Substitutions in an antibody Fv against the ribonuclease P protein

The target was the bacterial ribonuclease P protein component, with this sequence: MQSRHRLTGSKRFSQIHVEGSSAANRLLVIRYLANGSDCSRFGFLVSKRIGNAVVRNRVKRRLREAVRLNPVKEGWDALFIARRGAETAGFQELKDATDNLLRRADLVDTRPQPTGPGQTVDQPASRDSTDVPTDGFA

The starting Fv, numbered sequentially along each chain, was: VH: EVQLVQSGAEVKKPGASVKVSCKASGYTFTDYYMHWVRQAPGQGLEWIGYINPDDGKTTYRRKFQGRVTMTADTSTSTVYMELSSLRSEDTAVYYCARFDDYLSALAYWGQGTLVTVSS VL: DVQVTQSPSSLSASVGDRVTITCRSSQSLLDLKSSARLSWYLHKPGKAPQLLIYEIIDRASGVPDRFSGSGSGTDFTLTISSLQPEDFATYYCQQSIRGTFTFGQGTKVEIK

Computed backbone of the complex, before any changes:
């Protein structure tokens, strides 16, 4: 994943959480805010309540892949937050949950897509979850 | 441990101003928004507004626009809420509350500050 | 501003009863590119409010499983499946959309 599509900085995360728009389903929450730039950036948040580091990193990798498989509109900062159950869901369930939220947020680019493997893919966010401001709440 | 400790009770006359403080500890002060909520006697909770301590930007409920000012002092990790032109209806317990980004909710609350407005 | 209305304003109940409190938003969560964040709080006199439910259905840490949230669109529900003595309090829903925060007027749950 290219670094220009990585959402970084705890202060931007807080701004998105408070001021941004939100949608949720059983497995995931998306929070998003326009960024005024020519590309979208993504963050993936998995709290310690979901599992140990191995489990959390697996969930983040799968969510990042699910976002990458979508033709996403540019100009948005988005946070995907794992809910309880994301750690036991299959990849197709996580992808369906991701697709559902991207559509509800109107972040899916509906322009014609390149065909076949080897085309430019949408740019999922980095693993910048270390900037999560609220970890381990009681 | 996140803690929010507020200043003590105040008694004011109508037309005066009050400034309530909220000292934060147990987290990086500038990383999280601080909200203010009040409860008048016999009434429900009422959201007043919030401040981003990082840049000092505020949002106030329209009802309070022009009467409320929130500020943050990063050197003391303290947020202030000042309410001017006090009326008897402003008698309430005033709470600071920190937004929890993951929960998307007000998870941490100060102990409350009673402000009494009486002649 | 988003309006949030709770029902009922008060109720009387006995220990062991099932209690249901409703919250209606003036703005539908399903019809927009965004949804309201909806939370439930418990408040007792002389104490700070306590978060019970966030994101419509999720219990906060330490909240017993007799508390549950449900709902979608404009209508949301807090259910206490078997009321306990410590549950006599005032309950508030709170909705936020794009940085605007609104509490319901509250529901007082009293011992019968």
């Amino acid at each position: 994943m290219q670094s220009r599509h990585r959402l970084t900085g705890s202060k931007r995360f807080s701004q998105i959480h408070v001021e941004g728009s939100s949608a949720a389903n059983r497995l995931l929450v998306i929070r998003y805010l326009a960024n005024g730039s020519d590309c979208s950036r993504f963050g993936f948040l998995v709290s310690k309540r979901i599992g140990n580091a191995v489990v959390r990193n697996r969930v983040k990798r799968r969510l990042r892949e699910a976002v990458r498989l979508n033709p996403v509109k540019e100009g948005w900062d988005a946070l995907f937050i794992a809910r309880r159950g994301a750690e036991t869901a299959g990849f197709q369930e996580l992808k369906d949950a991701t697709d559902n939220l991207l559509r509800r947020a109107d972040l899916v680019d509906t322009r014609p897509q390149p065909t076949g493997p080897g085309q430019t893919v949408d740019q999922p966010a980095s693993r910048d979850s270390t900037d999560v401001p609220t970890d381990g709440f009681a | 441990e996140v803690q929010l400790v507020q200043s003590g009770a105040e008694v004011k006359k109508p037309g005066a101003s009050v400034k309530v403080s909220c000292k934060a500890s147990g987290y990086t002060f500038t990383d999280y928004y601080m909200h203010w909520v009040r409860q008048a006697p016999g009434q429900g909770l009422e959201w007043i507004g919030y401040i981003n301590p990082d840049d000092g930007k505020t949002t106030y409920r329209r009802k309070f626009q022009g009467r409320v000012t929130m500020t943050a002092d990063t050197s003391t990790s303290t947020v202030y809420m000042e309410l001017s032109s006090l009326r008897s209806e402003d008698t309430a317990v005033y709470y600071c509350a920190r937004f929890d980004d993951y929960l998307s909710a007000l998870a941490y609350w100060g102990q409350g500050t009673l402000v009494t407005v009486s002649s | 501003d988003v309006q949030v209305t709770q029902s009922p304003s008060s109720l009387s109940a006995s220990v062991g009863d099932r209690v249901t409190i409703t919250c209606r938003s003036s703005q539908s969560l399903l019809d927009l590119k965004s949804s309201a964040r909806l939370s439930w709080y418990l408040h007792k006199p002389g104490k700070a409010p306590q978060l019970l439910i966030y994101e419509i259905i999720d219990r906060a840490s330490g909240v017993p499983d007799r508390f549950s949230g449900s709902g979608s669109g404009t209508d949301f529900t807090l259910t206490i499946s078997s009321l306990q003595p410590e549950d006599f309090a005032t309950y508030y829903c709170q909705q936020s959309i794009r940085g605007t925060f609104t509490f319901g007027q509250g529901t007082k749950v009293e011992i019968k």

All structures and outcomes here were computed, so statements about binding describe predicted interfaces and rest on no measurements.

The first candidate carried VH p.Asp54Gln/p.Asp100Gln. Asp54 had formed a salt bridge with target Lys11, while Asp100 had no stable contact. Predicted affinity was about the same, so the start remained the template, the best design so far. Gln54 still lay against Lys11, and Gln100 only brushed the target's C-terminal tail. Neighbouring VH Asp55 took over the salt bridge, which probably cushioned the loss of charge.

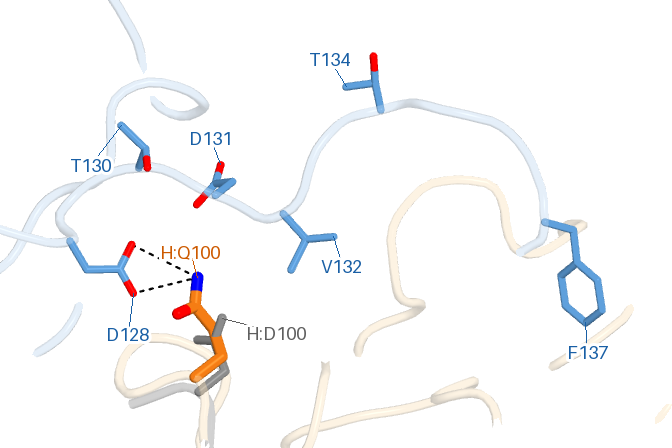
VH p.Asp100Gln near target Thr130, Asp131 and Val132, with the old side chain gray, the new one orange and target residues blue. In every panel, a dashed line is a polar contact in that particular model; the text follows the consensus of the predictions, so the two can differ.

Next came VH p.Ser104Glu/VL p.Arg37Tyr. Ser104 had grazed target His17 and Arg31, and Arg37 had hydrogen-bonded to the target backbone at His17, Val18 and Gly20. Predicted affinity was far lower. The complex could not be modelled reliably, leaving no new contacts to inspect. Tyrosine probably could not reproduce arginine's spread of hydrogen bonds, although the glutamate may also have contributed.

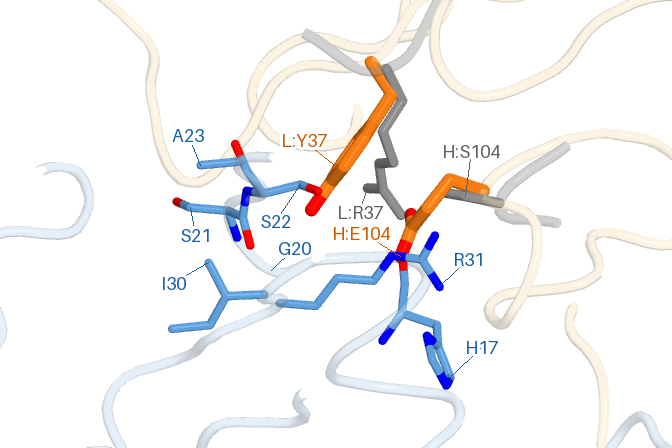
VH p.Ser104Glu/VL p.Arg37Tyr laid onto the template's pose, near target His17, Gly20, Ser22 and Arg31.

In VH p.Phe99Trp/VL p.Arg59Lys, the phenylalanine had rested against target His17 and Val18, and the arginine had just reached target Arg49. This candidate had lower predicted affinity and no dependable binding pose. Since lysine preserves the charge, crowding by the larger tryptophan seemed the likelier cause, but neither substitution was tested alone.

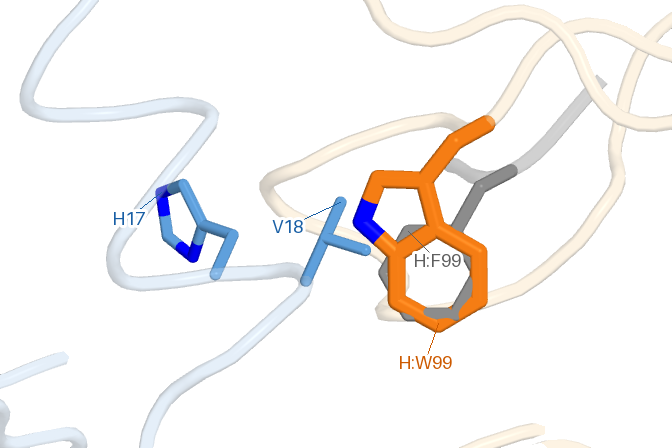
VH p.Phe99Trp beside target His17 and Val18.

VL p.Phe101Ile replaced a CDR-L3 ring that made only glancing contact with target Val18. Predicted affinity came out far higher, and this candidate became the template. Ile101 itself had no stable target contact, but the Fv shifted. VH Ser104 gained a hydrogen bond to the backbone of target His17, and VL Lys33 a backbone bond with target Ser22, while some contacts with target Ser10 and Ser14 were lost. The benefit was presumably indirect, arising from how the loops settled.

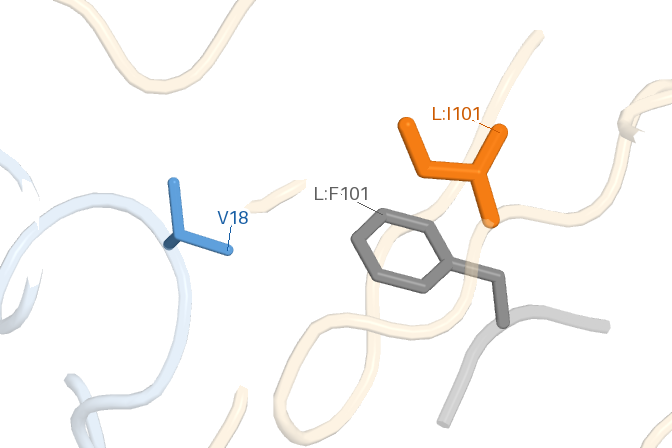
VL p.Phe101Ile with target Val18.

VL p.Ser35Glu altered a CDR-L1 residue that bonded through its backbone to target Ser22 and leaned on Ala23. Predicted affinity hardly moved, and the template was kept. Glutamate retained those contacts, adding a salt bridge to target Arg104 and a hydrogen bond to the Ala24 backbone. The pose also shifted and VH Ser104 lost its bond to target His17, which may have offset the additions.

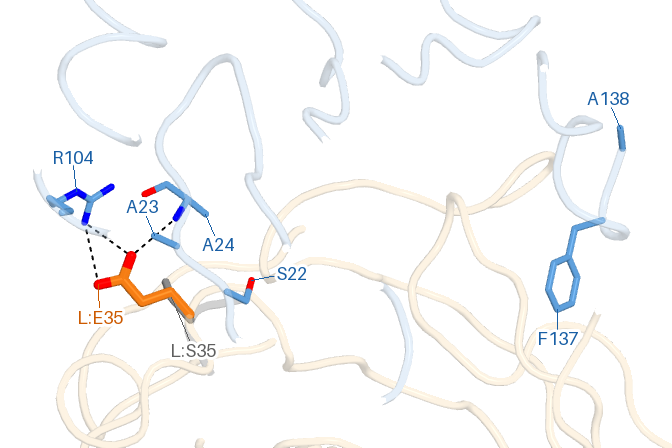
VL p.Ser35Glu among target Ser22, Ala23, Ala24 and Arg104.

With VH p.Tyr102Ser, CDR-H3 exchanged a ring lying against target Leu45 for a small polar side chain. The result was lower predicted affinity. Serine made no lasting target contact, and added packing by VH Asp101 evidently did not compensate. This single substitution suggested that the position needs enough reach and nonpolar surface to meet the target's strand.

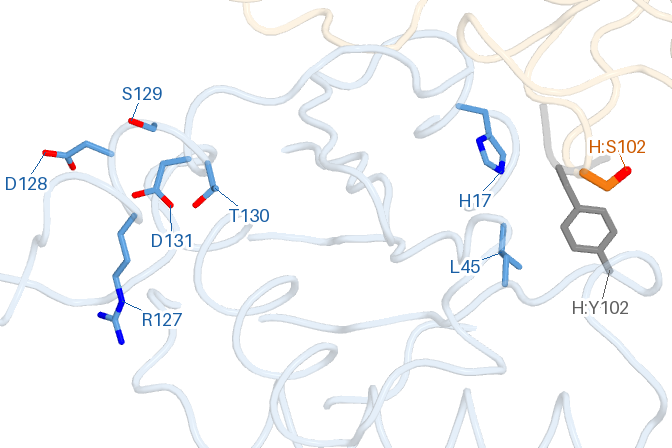
VH p.Tyr102Ser with target His17, Leu45 and Arg127 through Asp131.

Another candidate combined VL p.Ser35Thr/p.Arg59Asp. Ser35 had contacted target Ser22 and Ala23, and Arg59 had skimmed target Arg49. Predicted affinity was essentially unchanged, so neither substitution was carried forward. Thr35 kept the backbone bonds and also touched target Ala24, whereas Asp59 found no steady partner. Position 35 probably tolerated different side chains because its bonds to Ser22 came from the main chain.

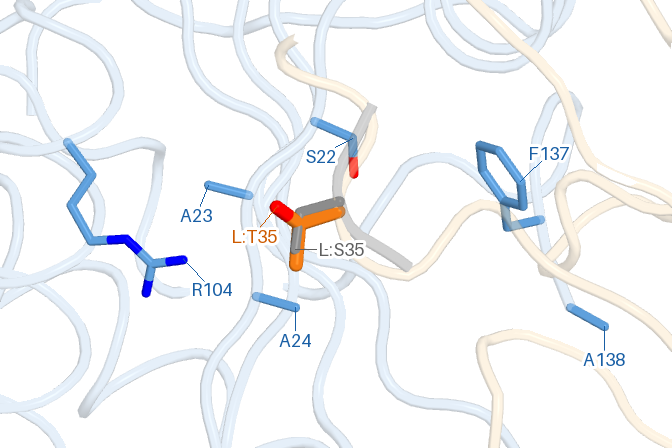
VL p.Ser35Thr alongside target Ser22, Ala23 and Ala24.

VH p.Tyr33Arg/VL p.Asp58Glu changed both chains. Tyr33 had covered target Gln15, Val18 and Glu19 and hydrogen-bonded to Glu19, while Asp58 had only fringe contact with target Arg49 and Arg83. Predicted affinity was much lower, and no reliable pose emerged. Arginine might look like a good partner for Glu19, but it lacks the aromatic ring that lay on this helix. That loss plausibly mattered more than the conservative VL change, though the pair did not separate them.

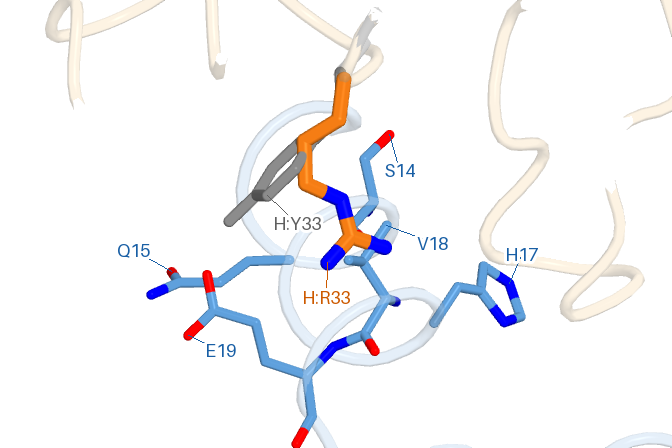
VH p.Tyr33Arg laid onto the template's pose, by target Gln15, Val18 and Glu19.

In VH p.Tyr32Asn/VL p.Leu30Tyr, the original tyrosine had lightly touched target Ser10 and Ser14, and the leucine had brushed target Arg104. Far lower predicted affinity followed. Asn32 just reached Ser14, Tyr30 had no stable contact, and the Fv moved, losing the packing of VH Asp31 on target Ser10 and Lys11. The substituted residues' own contacts did not explain so large a drop; either might have helped shape its loop.

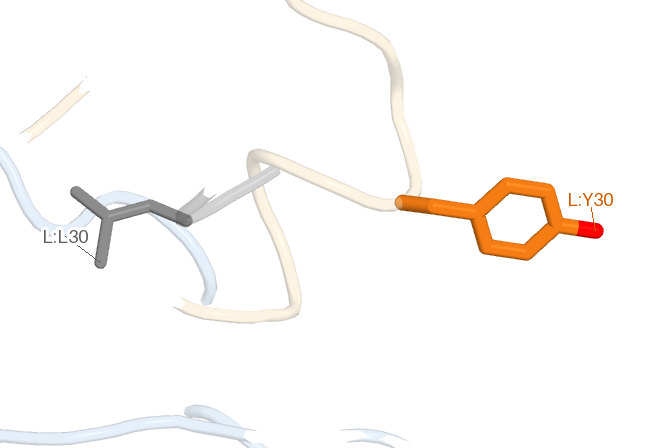
VL p.Leu30Tyr with the template laid onto the new pose and no target residue near enough to draw.

VL p.Arg37Gln/p.Arg98Tyr exchanged two arginines. Arg37 had bonded to the target backbone at Ile16, His17 and Gly20 and lain against Ser22 and Arg31, while Arg98 had grazed target Val18 and Glu19. Predicted affinity fell far below the template's. Both new residues made only faint contacts, and in the shifted pose VL Ser35 lost part of its hold on the target. As with tyrosine earlier, the likely problem was losing arginine's bonds to backbone carbonyls, although position 37 was again not changed alone.

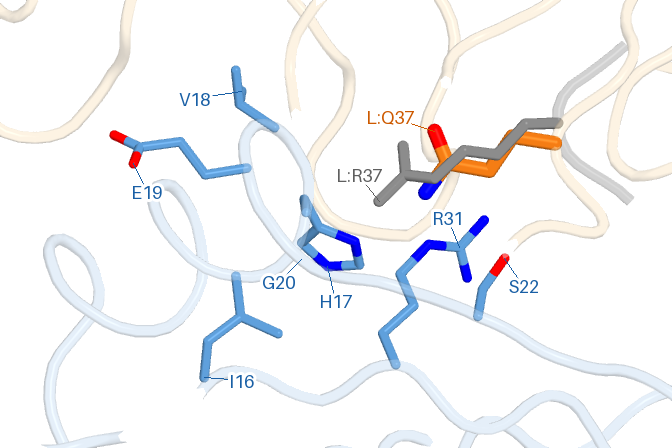
VL p.Arg37Gln near target Ile16, His17, Gly20, Ser22 and Arg31.

For VH p.Ser104Ile/VL p.Asp58Tyr, the serine had hydrogen-bonded to target Arg31 and the His17 backbone, and the aspartate had made marginal contact with target Arg49 and Arg83. Predicted affinity was lower. Ile104 pressed against His17 and Arg31 without bonding to them, while Tyr58 bonded to Arg83 and lay along target Arg83 and Arg84. Placing a larger, nonpolar side chain in serine's polar niche may have cost more than the tyrosine added.

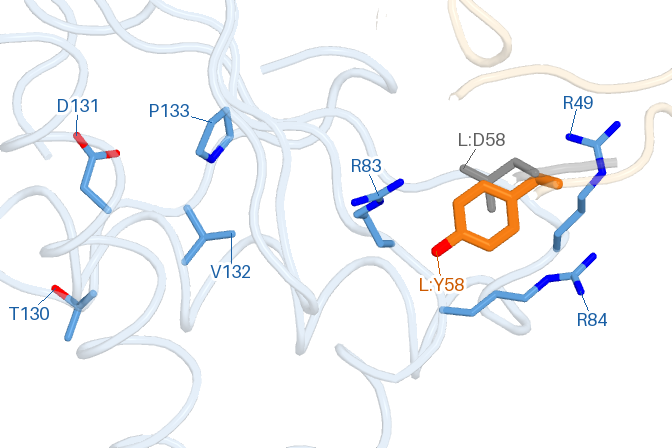
VL p.Asp58Tyr with target Arg49, Arg83 and Arg84.

VH p.Ser104Tyr/VL p.Ile56Ser replaced the same hydrogen-bonding serine, along with a CDR-L2 isoleucine that rested on target Gly136. This time predicted affinity was far lower, and the Fv could not be placed with confidence. Glutamate, isoleucine and tyrosine at VH 104 had now all accompanied declines, suggesting limited room there, but each came with another substitution.

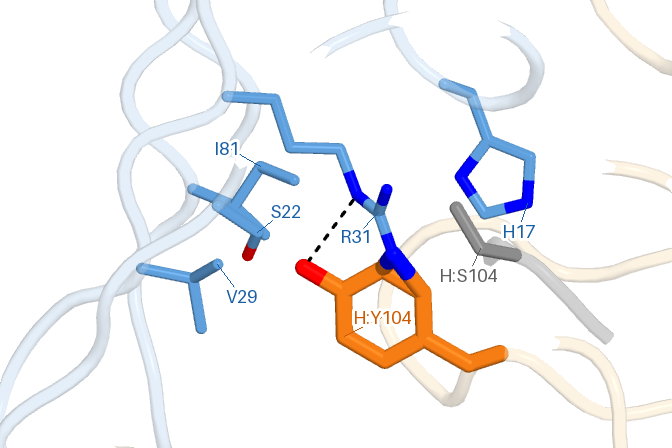
VH p.Ser104Tyr among target His17, Ser22, Val29, Arg31 and Ile81.

Within CDR-H3, VH p.Phe99Leu/p.Leu103Asn changed the ring against target His17 and Val18 and a leucine that skimmed target His17 and Arg31. Predicted affinity was higher, making this the new template. Both new residues touched the target only lightly, and VH Ser104 and VL Arg37 lost bonds to its backbone, so the contacts did not explain the gain. Relief of crowding at position 99 would fit the earlier tryptophan result, but the asparagine could equally have been responsible.

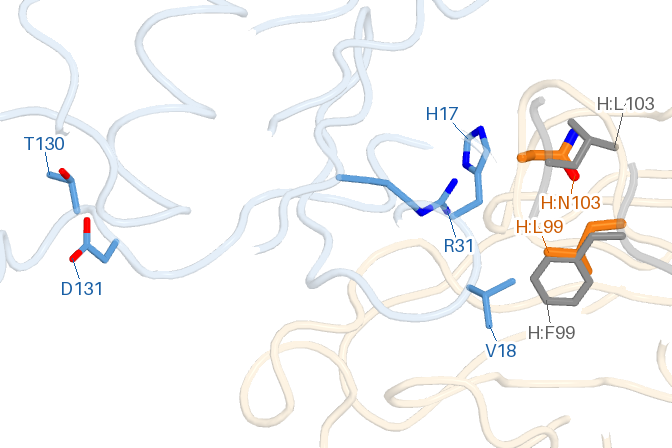
VH p.Phe99Leu/p.Leu103Asn near target His17, Val18 and Arg31.

VL p.Ser35Glu was then tried on this template, where serine contacted target Ser22 and Ala23 and also hydrogen-bonded to target Asp135. Predicted affinity stayed about level, and serine was retained. Glutamate again reached target Arg104 and the Ala24 backbone, but gave up Asp135. The bonds to Ser22 persisted, supporting the inference that the main chain did most of the work here.

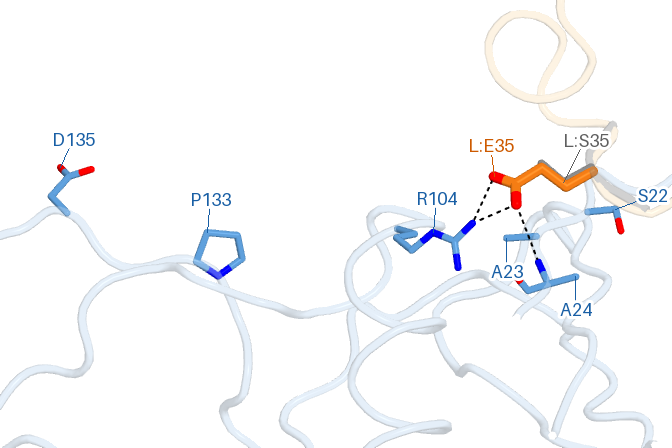
VL p.Ser35Glu with target Ser22, Ala24, Arg104 and Asp135.

VL p.Glu55Phe/p.Ile101Phe paired a CDR-L2 change with a return to the starting residue at 101. Glu55 had formed a salt bridge with target Arg31 and a backbone bond to target Arg83, while Ile101 had no stable contact. The pair gave higher predicted affinity and became the template. Phe55 kept the backbone bond and settled on target Val29 and Ile81, whereas Phe101 made no steady contact. Covering that hydrophobic patch was probably worth more than the salt bridge, though the two substitutions were not separated on this template.

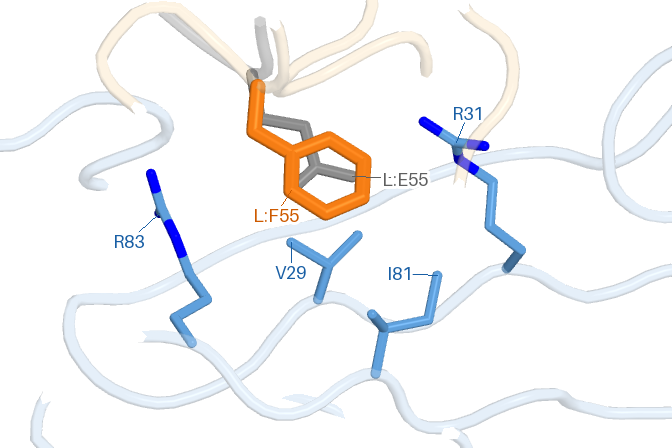
VL p.Glu55Phe beside target Val29, Arg31, Ile81 and Arg83.

That candidate was the best overall, with a confidently modelled interface and far higher predicted affinity than the start. It differed from the start by VH p.Phe99Leu/p.Leu103Asn and VL p.Glu55Phe, giving this sequence: VH: EVQLVQSGAEVKKPGASVKVSCKASGYTFTDYYMHWVRQAPGQGLEWIGYINPDDGKTTYRRKFQGRVTMTADTSTSTVYMELSSLRSEDTAVYYCARLDDYNSALAYWGQGTLVTVSS VL: DVQVTQSPSSLSASVGDRVTITCRSSQSLLDLKSSARLSWYLHKPGKAPQLLIYFIIDRASGVPDRFSGSGSGTDFTLTISSLQPEDFATYYCQQSIRGTFTFGQGTKVEIK

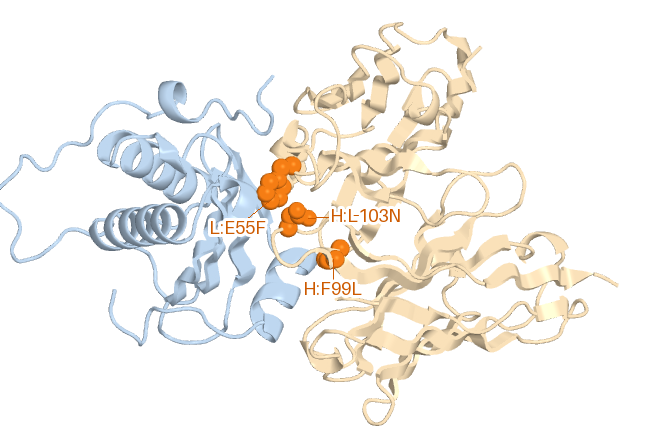
The final complex, with the target pale blue, the Fv pale orange and side chains differing from the start as orange spheres.

Taken together, the predictions favored aromatic side chains on the target's nonpolar surfaces: VH Tyr33 on the helix around Val18, VH Tyr102 by Leu45 and Ile81, and VL Phe55 over Val29 and Ile81. Of these, only Tyr102 was tested alone. They also favored hydrogen bonds to the target backbone, from arginine at VL 37 to His17 and Gly20, and from the main chain of VL 35 to Ser22, with serine, threonine or glutamate all tolerated at 35. In CDR-H3, the preferred combination was leucine at 99, asparagine at 103 and a small, polar serine at 104. Isoleucine at VL 101 helped greatly in one setting, but the best design did without it.

The predictions argued against shrinking VH Tyr102 and, on the evidence of paired substitutions, against enlarging VH 99 or 104, replacing VH Tyr33 or VL Arg37, or changing VH Tyr32 and VL Leu30 together. An added salt bridge to target Arg104 brought no predicted gain, so the fit of the side chains and the bonds to the target backbone appeared to matter more than extra charge pairs.